Scientist: The target is a DUF3024 domain-containing protein from a Deltaproteobacteria bacterium: MAAGREGDELMADFTEAYVRRALEPRLRGHGTIEVQQSGPSGFTIIHHYTSEWNGRPVSLPIARLRPNGNMLRLYWKRANGRWAPYQSNGHGQFVDSLDSCLKEIDADRWRCFWG

The starting design is an 82-residue minibinder: DEVREIVKFILKDPKAKEIAKEMLEDPDNPQTQEQGLRQLLGYLKGNAGKDEEQRKKLRELVKDLTGEQKDTLIEMLKEAFQ

Folding the sequences together gives this model.
Amino acid sequence: MAAGREGDELMADFTEAYVRRALEPRLRGHGTIEVQQSGPSGFTIIHHYTSEWNGRPVSLPIARLRPNGNMLRLYWKRANGRWAPYQSNGHGQFVDSLDSCLKEIDADRWRCFWG
Amino acid sequence: DEVREIVKFILKDPKAKEIAKEMLEDPDNPQTQEQGLRQLLGYLKGNAGKDEEQRKKLRELVKDLTGEQKDTLIEMLKEAFQ
Repeated sequence: MAAGREGDELMADFTEAYVRRALEPRLRGHGTIEVQQSGPSGFTIIHHYTSEWNGRPVSLPIARLRPNGNMLRLYWKRANGRWAPYQSNGHGQFVDSLDSCLKEIDADRWRCFWG
Repeated sequence: DEVREIVKFILKDPKAKEIAKEMLEDPDNPQTQEQGLRQLLGYLKGNAGKDEEQRKKLRELVKDLTGEQKDTLIEMLKEAFQ
């Protein structure tokens, strides 16, 4: 289905532009955001930057959003590299609209997305 | 020494200790080390500490760590969890 693949590419481009607009302002020029499709209808947010530790370029997956009904379940990456459900108040799971997920990522109240 | 003070805090704070241990589960993976260090130092400067005075001290200890001090921090944590 060639038309389906072209439509998927356009949706990925719009999603990436939307996510970058929401998140890149907080970076104040320290790197860029990429969005990679991650399974059907899910995506992973990647922060590309230059490490302050060793000066090397780094590409860190910081958040993953997966479909959950007609909303998205938010994940963060633990220090051991495993994905864990985001818990905005230390319990439960965060399942909400894309905009709500992006607000949580931007605020980063628990410093689990950006450090 | 700033790094020793940070290590002493990490070993007494359950959340910091958990992050440090997770970071060291895959010590040969540079991406995991970068992720873990970012999260550990972020926790220390942003959410750790029992009162304002301790929180301010932690921010001061962490904010200007050099790359060499970060390397030393990781080595001391590896030694502590041996």

Where do they meet?

Colleague: Binder helix 3 lies across target strand residues, including Y49, L60 and K77, and reaches the loop around C112. Helix 2 meets the target's R78, A79 and N80, while helices 3 and 5 flank its W53. These structures, and every verdict on whether a swap helps, hurts or changes nothing, are computed rather than measured.

Scientist: The first step is M23E, in helix 2, where the methionine only grazes target A79. Is it beneficial, detrimental or neutral?

Colleague: Strongly detrimental, by prediction. No reliable bound arrangement emerges, so contacts cannot explain it. Possibly the methionine supports the binder's own fold, where a charge would be costly.

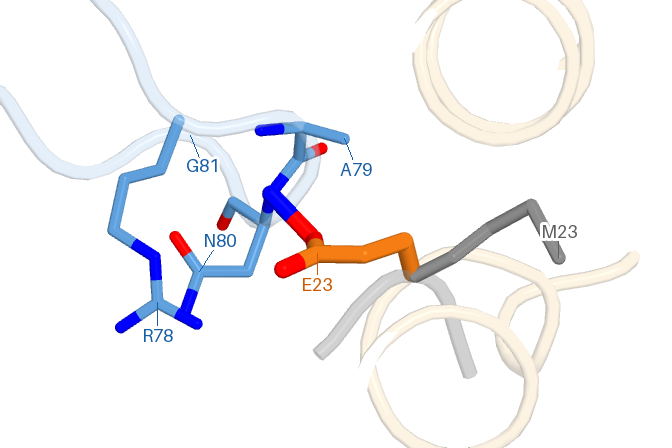
M23E near target R78, A79 and N80, with the old side chain gray, the new one orange and target residues blue. Throughout, dashed lines are the polar contacts of just the one model drawn; a bond that most other predictions lack is treated as absent in the text.

Scientist: In helix 3, binder Q35 rests against target L60 and hydrogen-bonds to the K77 backbone. Could Q35Y cost the binder some of its grip?

Colleague: Yes, the predicted grip loosens. Tyrosine touches target L60 and K77 but loses the backbone bond, and binder Q39 loses its bond to target A79. Contacts gained elsewhere apparently fail to compensate.

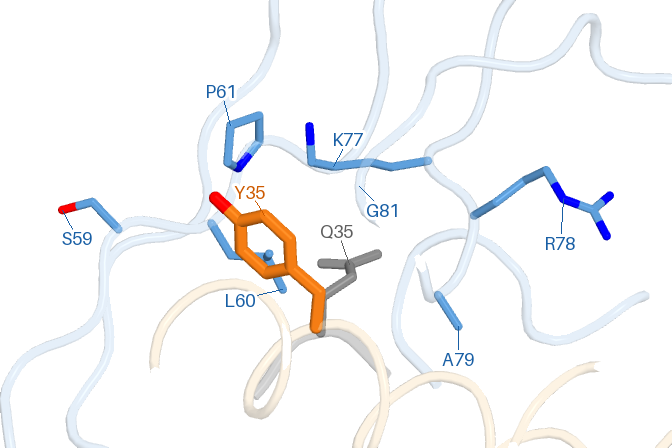
Q35Y beside target L60, K77 and A79.

Scientist: Would Q35R, replacing that same glutamine, bind more weakly than the starting design, or more strongly?

Colleague: More strongly, the prediction says, making it the best design so far. Arginine also gives up the backbone bond, but lies along target L60, K77 and A79, and binder E22 gains packing against target R78. That broader fit may outweigh having a positive charge near K77.

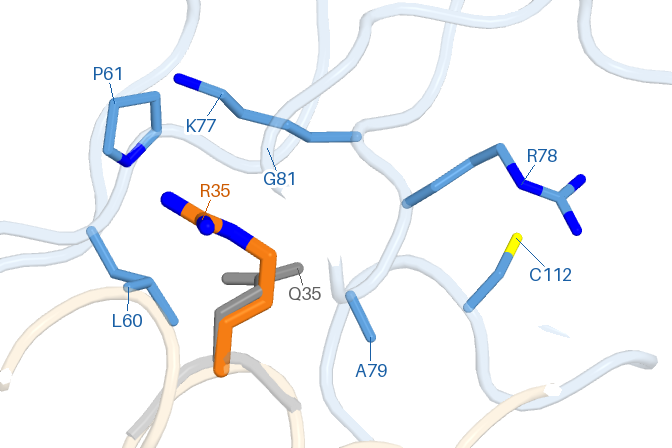
Q35R beside target L60, K77 and A79.

Scientist: With R35 carried forward, binder E22 contacts target R78, A79 and N80, with a salt bridge to R78 and a hydrogen bond to the A79 backbone. Does E22K make the association less stable?

Colleague: Yes, it is predicted to be far less stable, with no trustworthy placement of the binder. A plausible cause is repulsion between the new lysine and target R78.

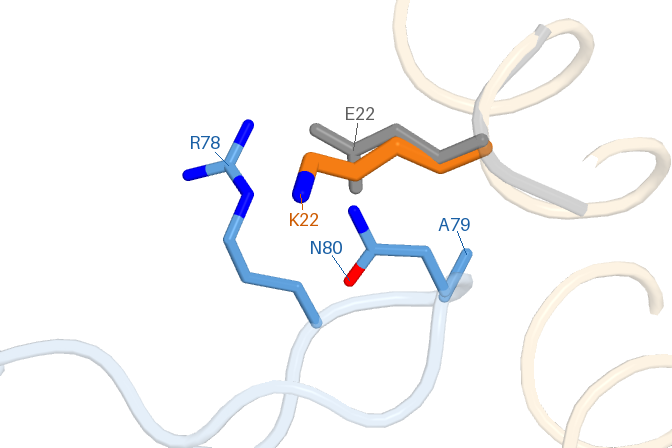
E22K laid onto the earlier design's pose, with target R78, A79 and N80.

Scientist: Binder R35 spans target L60, K77 and A79. Would R35K strengthen the grip?

Colleague: No, the modelled grip weakens, so arginine stays. Lysine hydrogen-bonds to the target backbone at K77 and C112, but binder Q39 loses its bonds to those same residues, and position 35 no longer touches target A79. Lysine may be competing with its neighbour, and positive charge alone seems insufficient.

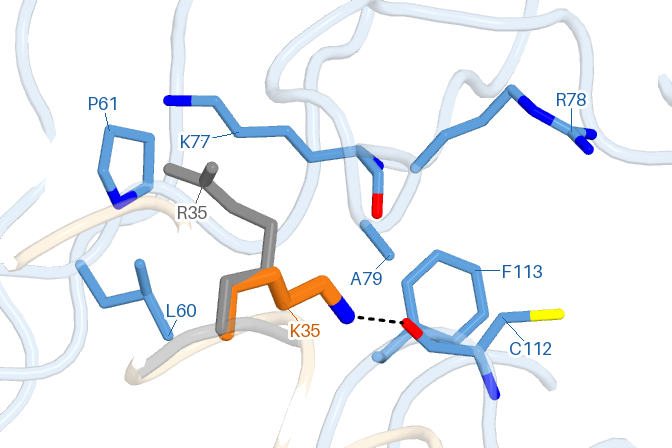
R35K among target L60, K77, A79 and C112.

Scientist: Binder Q39 hydrogen-bonds to the target backbone at K77, A79 and C112. How would you label Q39V: beneficial, detrimental or neutral?

Colleague: Detrimental to predicted binding. Valine touches target A79, but its short hydrocarbon side chain cannot form hydrogen bonds, which probably leaves the target's polar backbone groups without a partner.

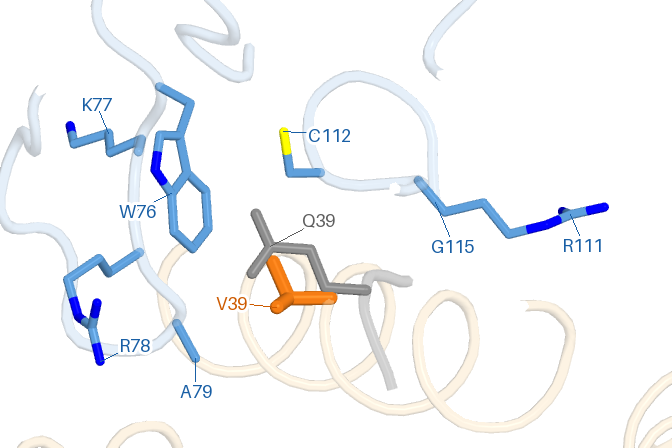
Q39V facing target K77, A79 and C112.

Scientist: Back at binder E22, with its salt bridge to target R78, could E22L cost some grip?

Colleague: No, the computed grip stays about as before, and the swap is not kept. Leucine loses the bridge but still rests on target A79 and N80, while binder R35 gains a bond to the backbone of target P61. The negative charge appears dispensable, perhaps because binder E18 also pairs with R78.

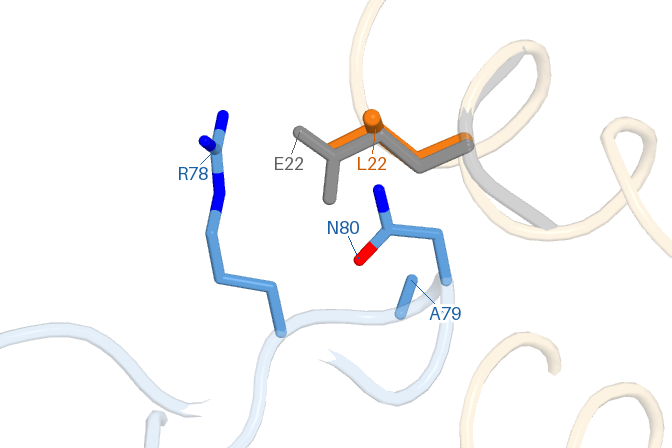
E22L next to target R78, A79 and N80.

Scientist: E22D shortens that salt-bridging glutamate. Would binding be weaker or stronger than in the best design so far?

Colleague: Probably neither; they are predicted to be roughly equal, so E22 remains. Aspartate still pairs with target R78 and touches A79 and N80, hydrogen-bonding to the latter. The shorter reach seems adequate.

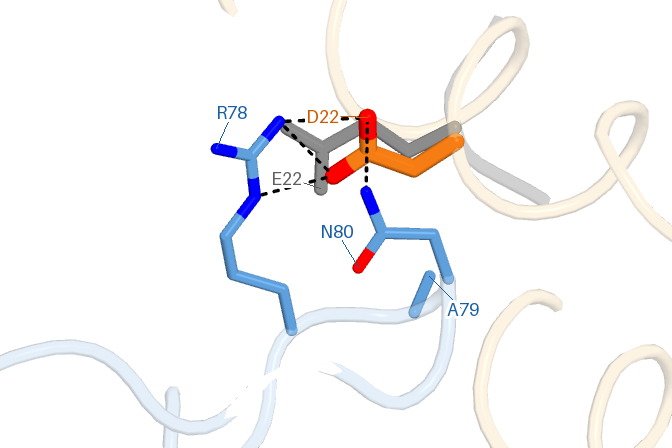
E22D next to target R78, A79 and N80.

Scientist: Q39E turns the binder amide that bonds to the target backbone into an acid. Does that destabilize the association?

Colleague: Yes, the modelled association becomes much less stable. Glutamate touches target W76 and keeps the A79 bond, but loses those to K77 and C112. Though shaped like glutamine, a charged glutamate side chain cannot donate hydrogen bonds, and probably sits badly near backbone carbonyls.

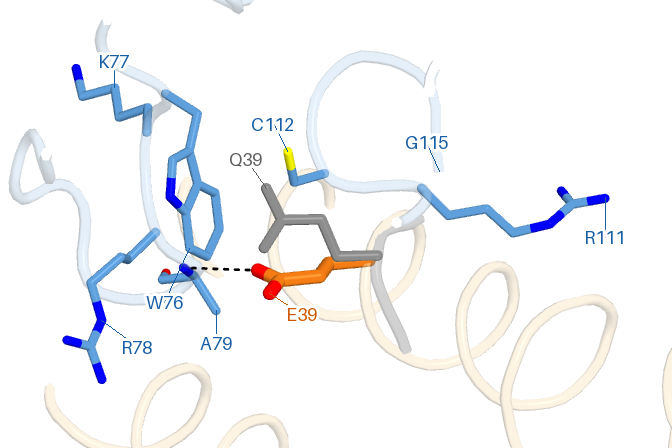
Q39E facing target W76, K77, A79 and C112.

Scientist: Would E22P, removing the binder's glutamate from beside target R78, A79 and N80, strengthen the grip?

Colleague: No, the expected grip is far weaker. Proline touches target R78 and N80, but both binder salt bridges to R78 disappear, including E18's, as does binder Q39's bond to target A79. Since leucine is tolerated here, the likely problem is proline distorting helix 2.

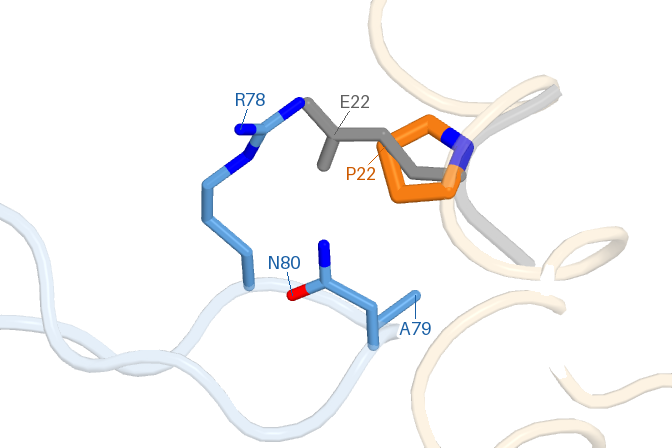
E22P next to target R78, A79 and N80.

Scientist: In helix 3, binder T32 just brushes target A79. Is T32N beneficial, detrimental or neutral?

Colleague: Beneficial, as computed, and it joins R35 in the best design so far. Asparagine settles against target A79 and N80 and hydrogen-bonds to the N80 backbone, while binder E34 gains contact with target W53. The amide probably reaches a loop that threonine is too short to engage well.

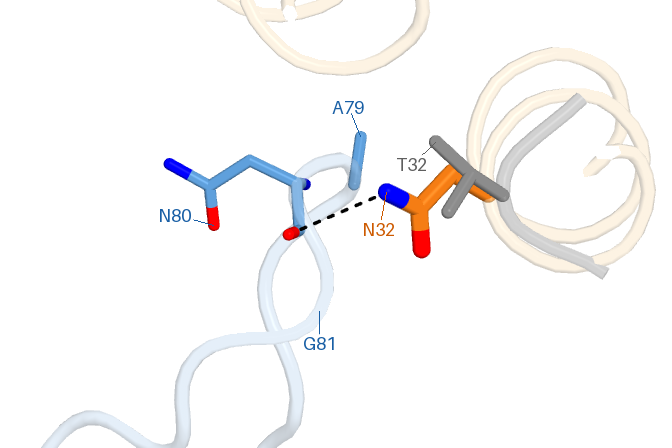
T32N beside target A79, N80 and G81.

Scientist: Next door, binder Q33 leans on target W53. Could Q33E loosen the grip?

Colleague: No, the predicted grip is about unchanged, and Q33 stays. Glutamate leans on the same tryptophan, suggesting that this contact depends more on the side chain's shape than its charge.

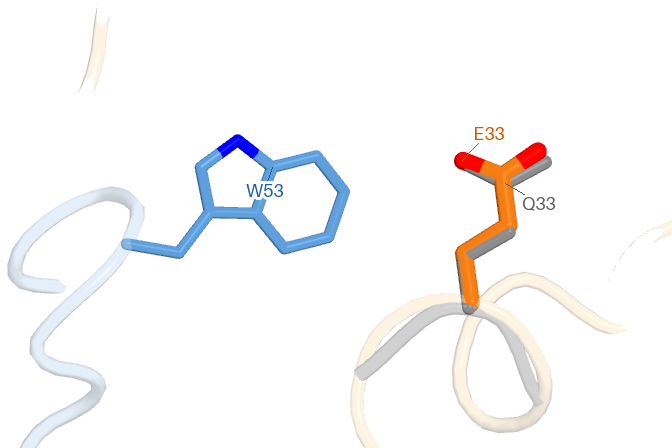
Q33E alongside target W53.

Scientist: Binder Q31 touches target L60 and hydrogen-bonds to the S59 backbone. Would Q31E bind more weakly or more strongly?

Colleague: About equally, by prediction, so it is not adopted. Glutamate keeps the L60 contact and trades the backbone bond for a salt bridge with target K77. The gain and loss may cancel.

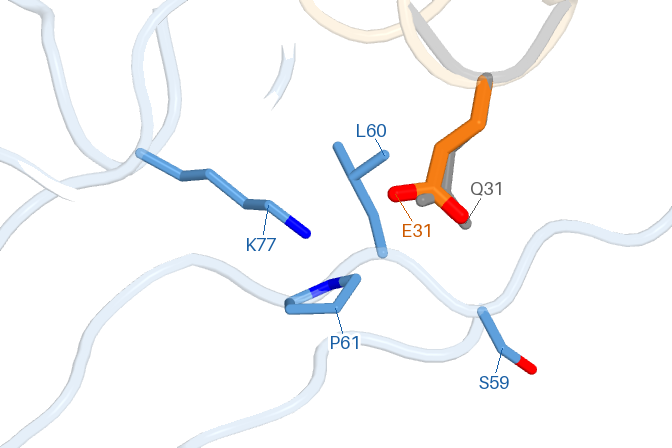
Q31E near target S59, L60 and K77.

Scientist: Over in helix 5, binder I74 sits against target W53. Does I74M make the complex less stable?

Colleague: No, computed stability is about the same, and I74 is retained. Methionine also meets target W53, although binder E34 loses its contact there. Either hydrophobic side chain seems able to cover the ring.

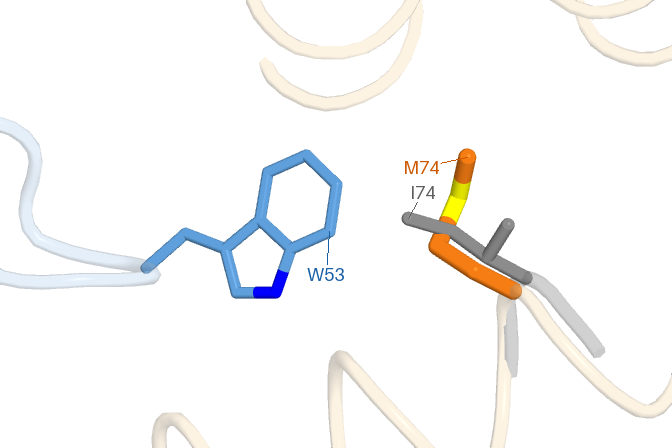
I74M alongside target W53.

Scientist: In helix 2, binder E25 touches and hydrogen-bonds to target N80. Would E25D strengthen the grip?

Colleague: No, predicted binding stays roughly where it is, and E25 is kept. Aspartate preserves both interactions, presumably because either acid can reach the target's amide.

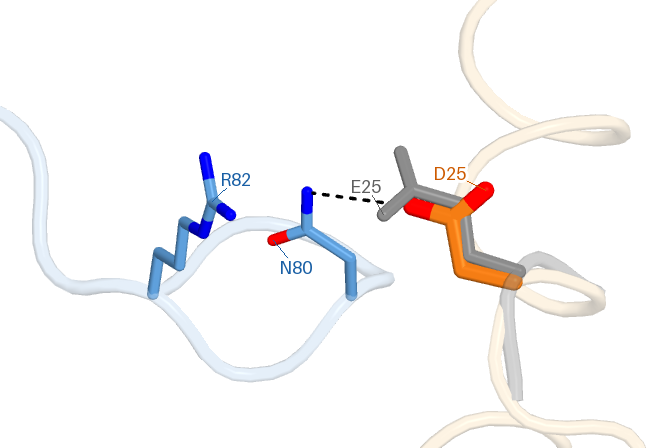
E25D near target N80 and R82.

Scientist: In the best design so far, binder Q39 bonds to the target backbone at K77 and C112. Which label fits Q39L: beneficial, detrimental or neutral?

Colleague: Detrimental, by a wide predicted margin. Leucine makes neither bond and touches target R111 instead, while binder N32 and R35 both lose contact with target A79. Removing the polar anchor seems to let the binder shift.

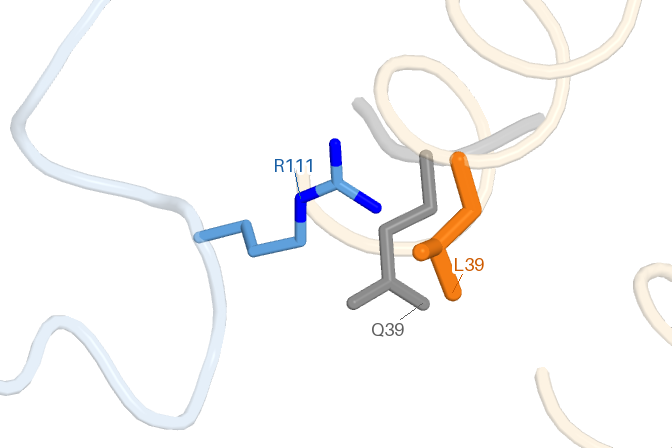
Q39L near target R111, with the old binder laid onto the new pose.

Scientist: Binder E22 still salt-bridges to target R78 and touches A79 and N80. With N32 now present, could E22D cost any grip?

Colleague: No, the modelled grip again holds about steady, and E22 stays. Aspartate keeps the bridge and the A79 and N80 contacts. Binder E18 loses its own bridge to target R78, which suggests that one acidic partner can suffice.

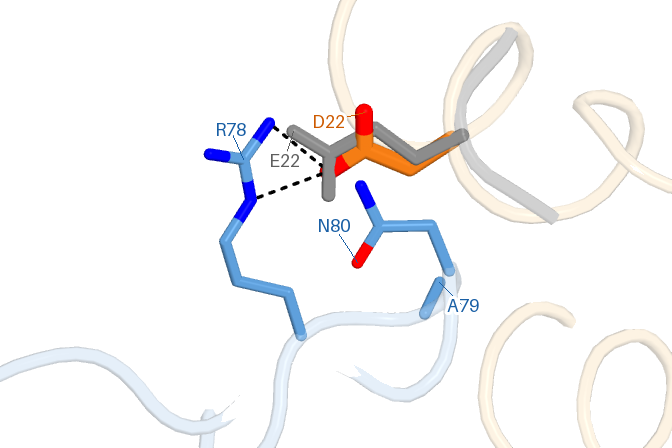
E22D in the N32-containing binder, with target R78, A79 and N80.

Scientist: Which design comes out best overall?

Colleague: Q35R/T32N, which is predicted to bind far better than the start: DEVREIVKFILKDPKAKEIAKEMLEDPDNPQNQERGLRQLLGYLKGNAGKDEEQRKKLRELVKDLTGEQKDTLIEMLKEAFQ

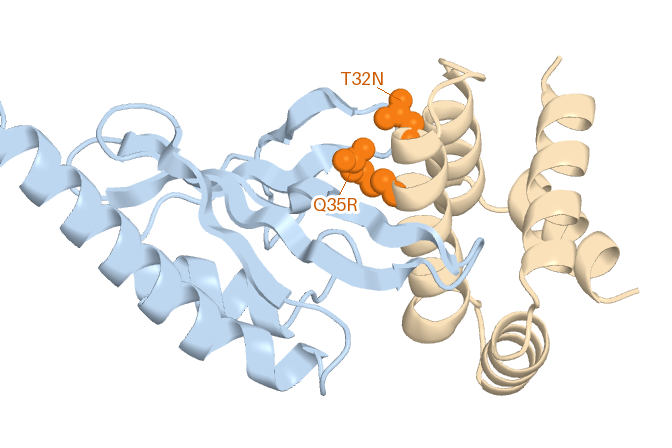
The whole final complex, with the target pale blue, the binder pale orange and the Q35R/T32N side chains as orange spheres.

Scientist: So what does this target want from a binder?

Colleague: The predictions favor a helix 3 that fits closely against the target's K77 to N80 stretch. That means asparagine at binder position 32 to bond with the loop backbone, arginine at 35 to span target L60, K77 and A79, and glutamine at 39 to bond with the target backbone at K77 and C112.

Binder E34 also hydrogen-bonds to target Y49 and S51, and binder R38 to target H47 and the F113 and W114 backbone. Binder L37, K70 and D71 help enclose target W53. None of these binder positions is swapped, so their importance is inferred from contacts alone.

There is latitude elsewhere in the binder: leucine or aspartate at 22, aspartate at 25, glutamate at 31 or 33, and methionine at 74 each leave predicted binding about the same. The predictions argue against lysine or proline at 22, glutamate at 23, tyrosine or lysine at 35, and exchanging the amide at 39 for an acid or a hydrophobic side chain.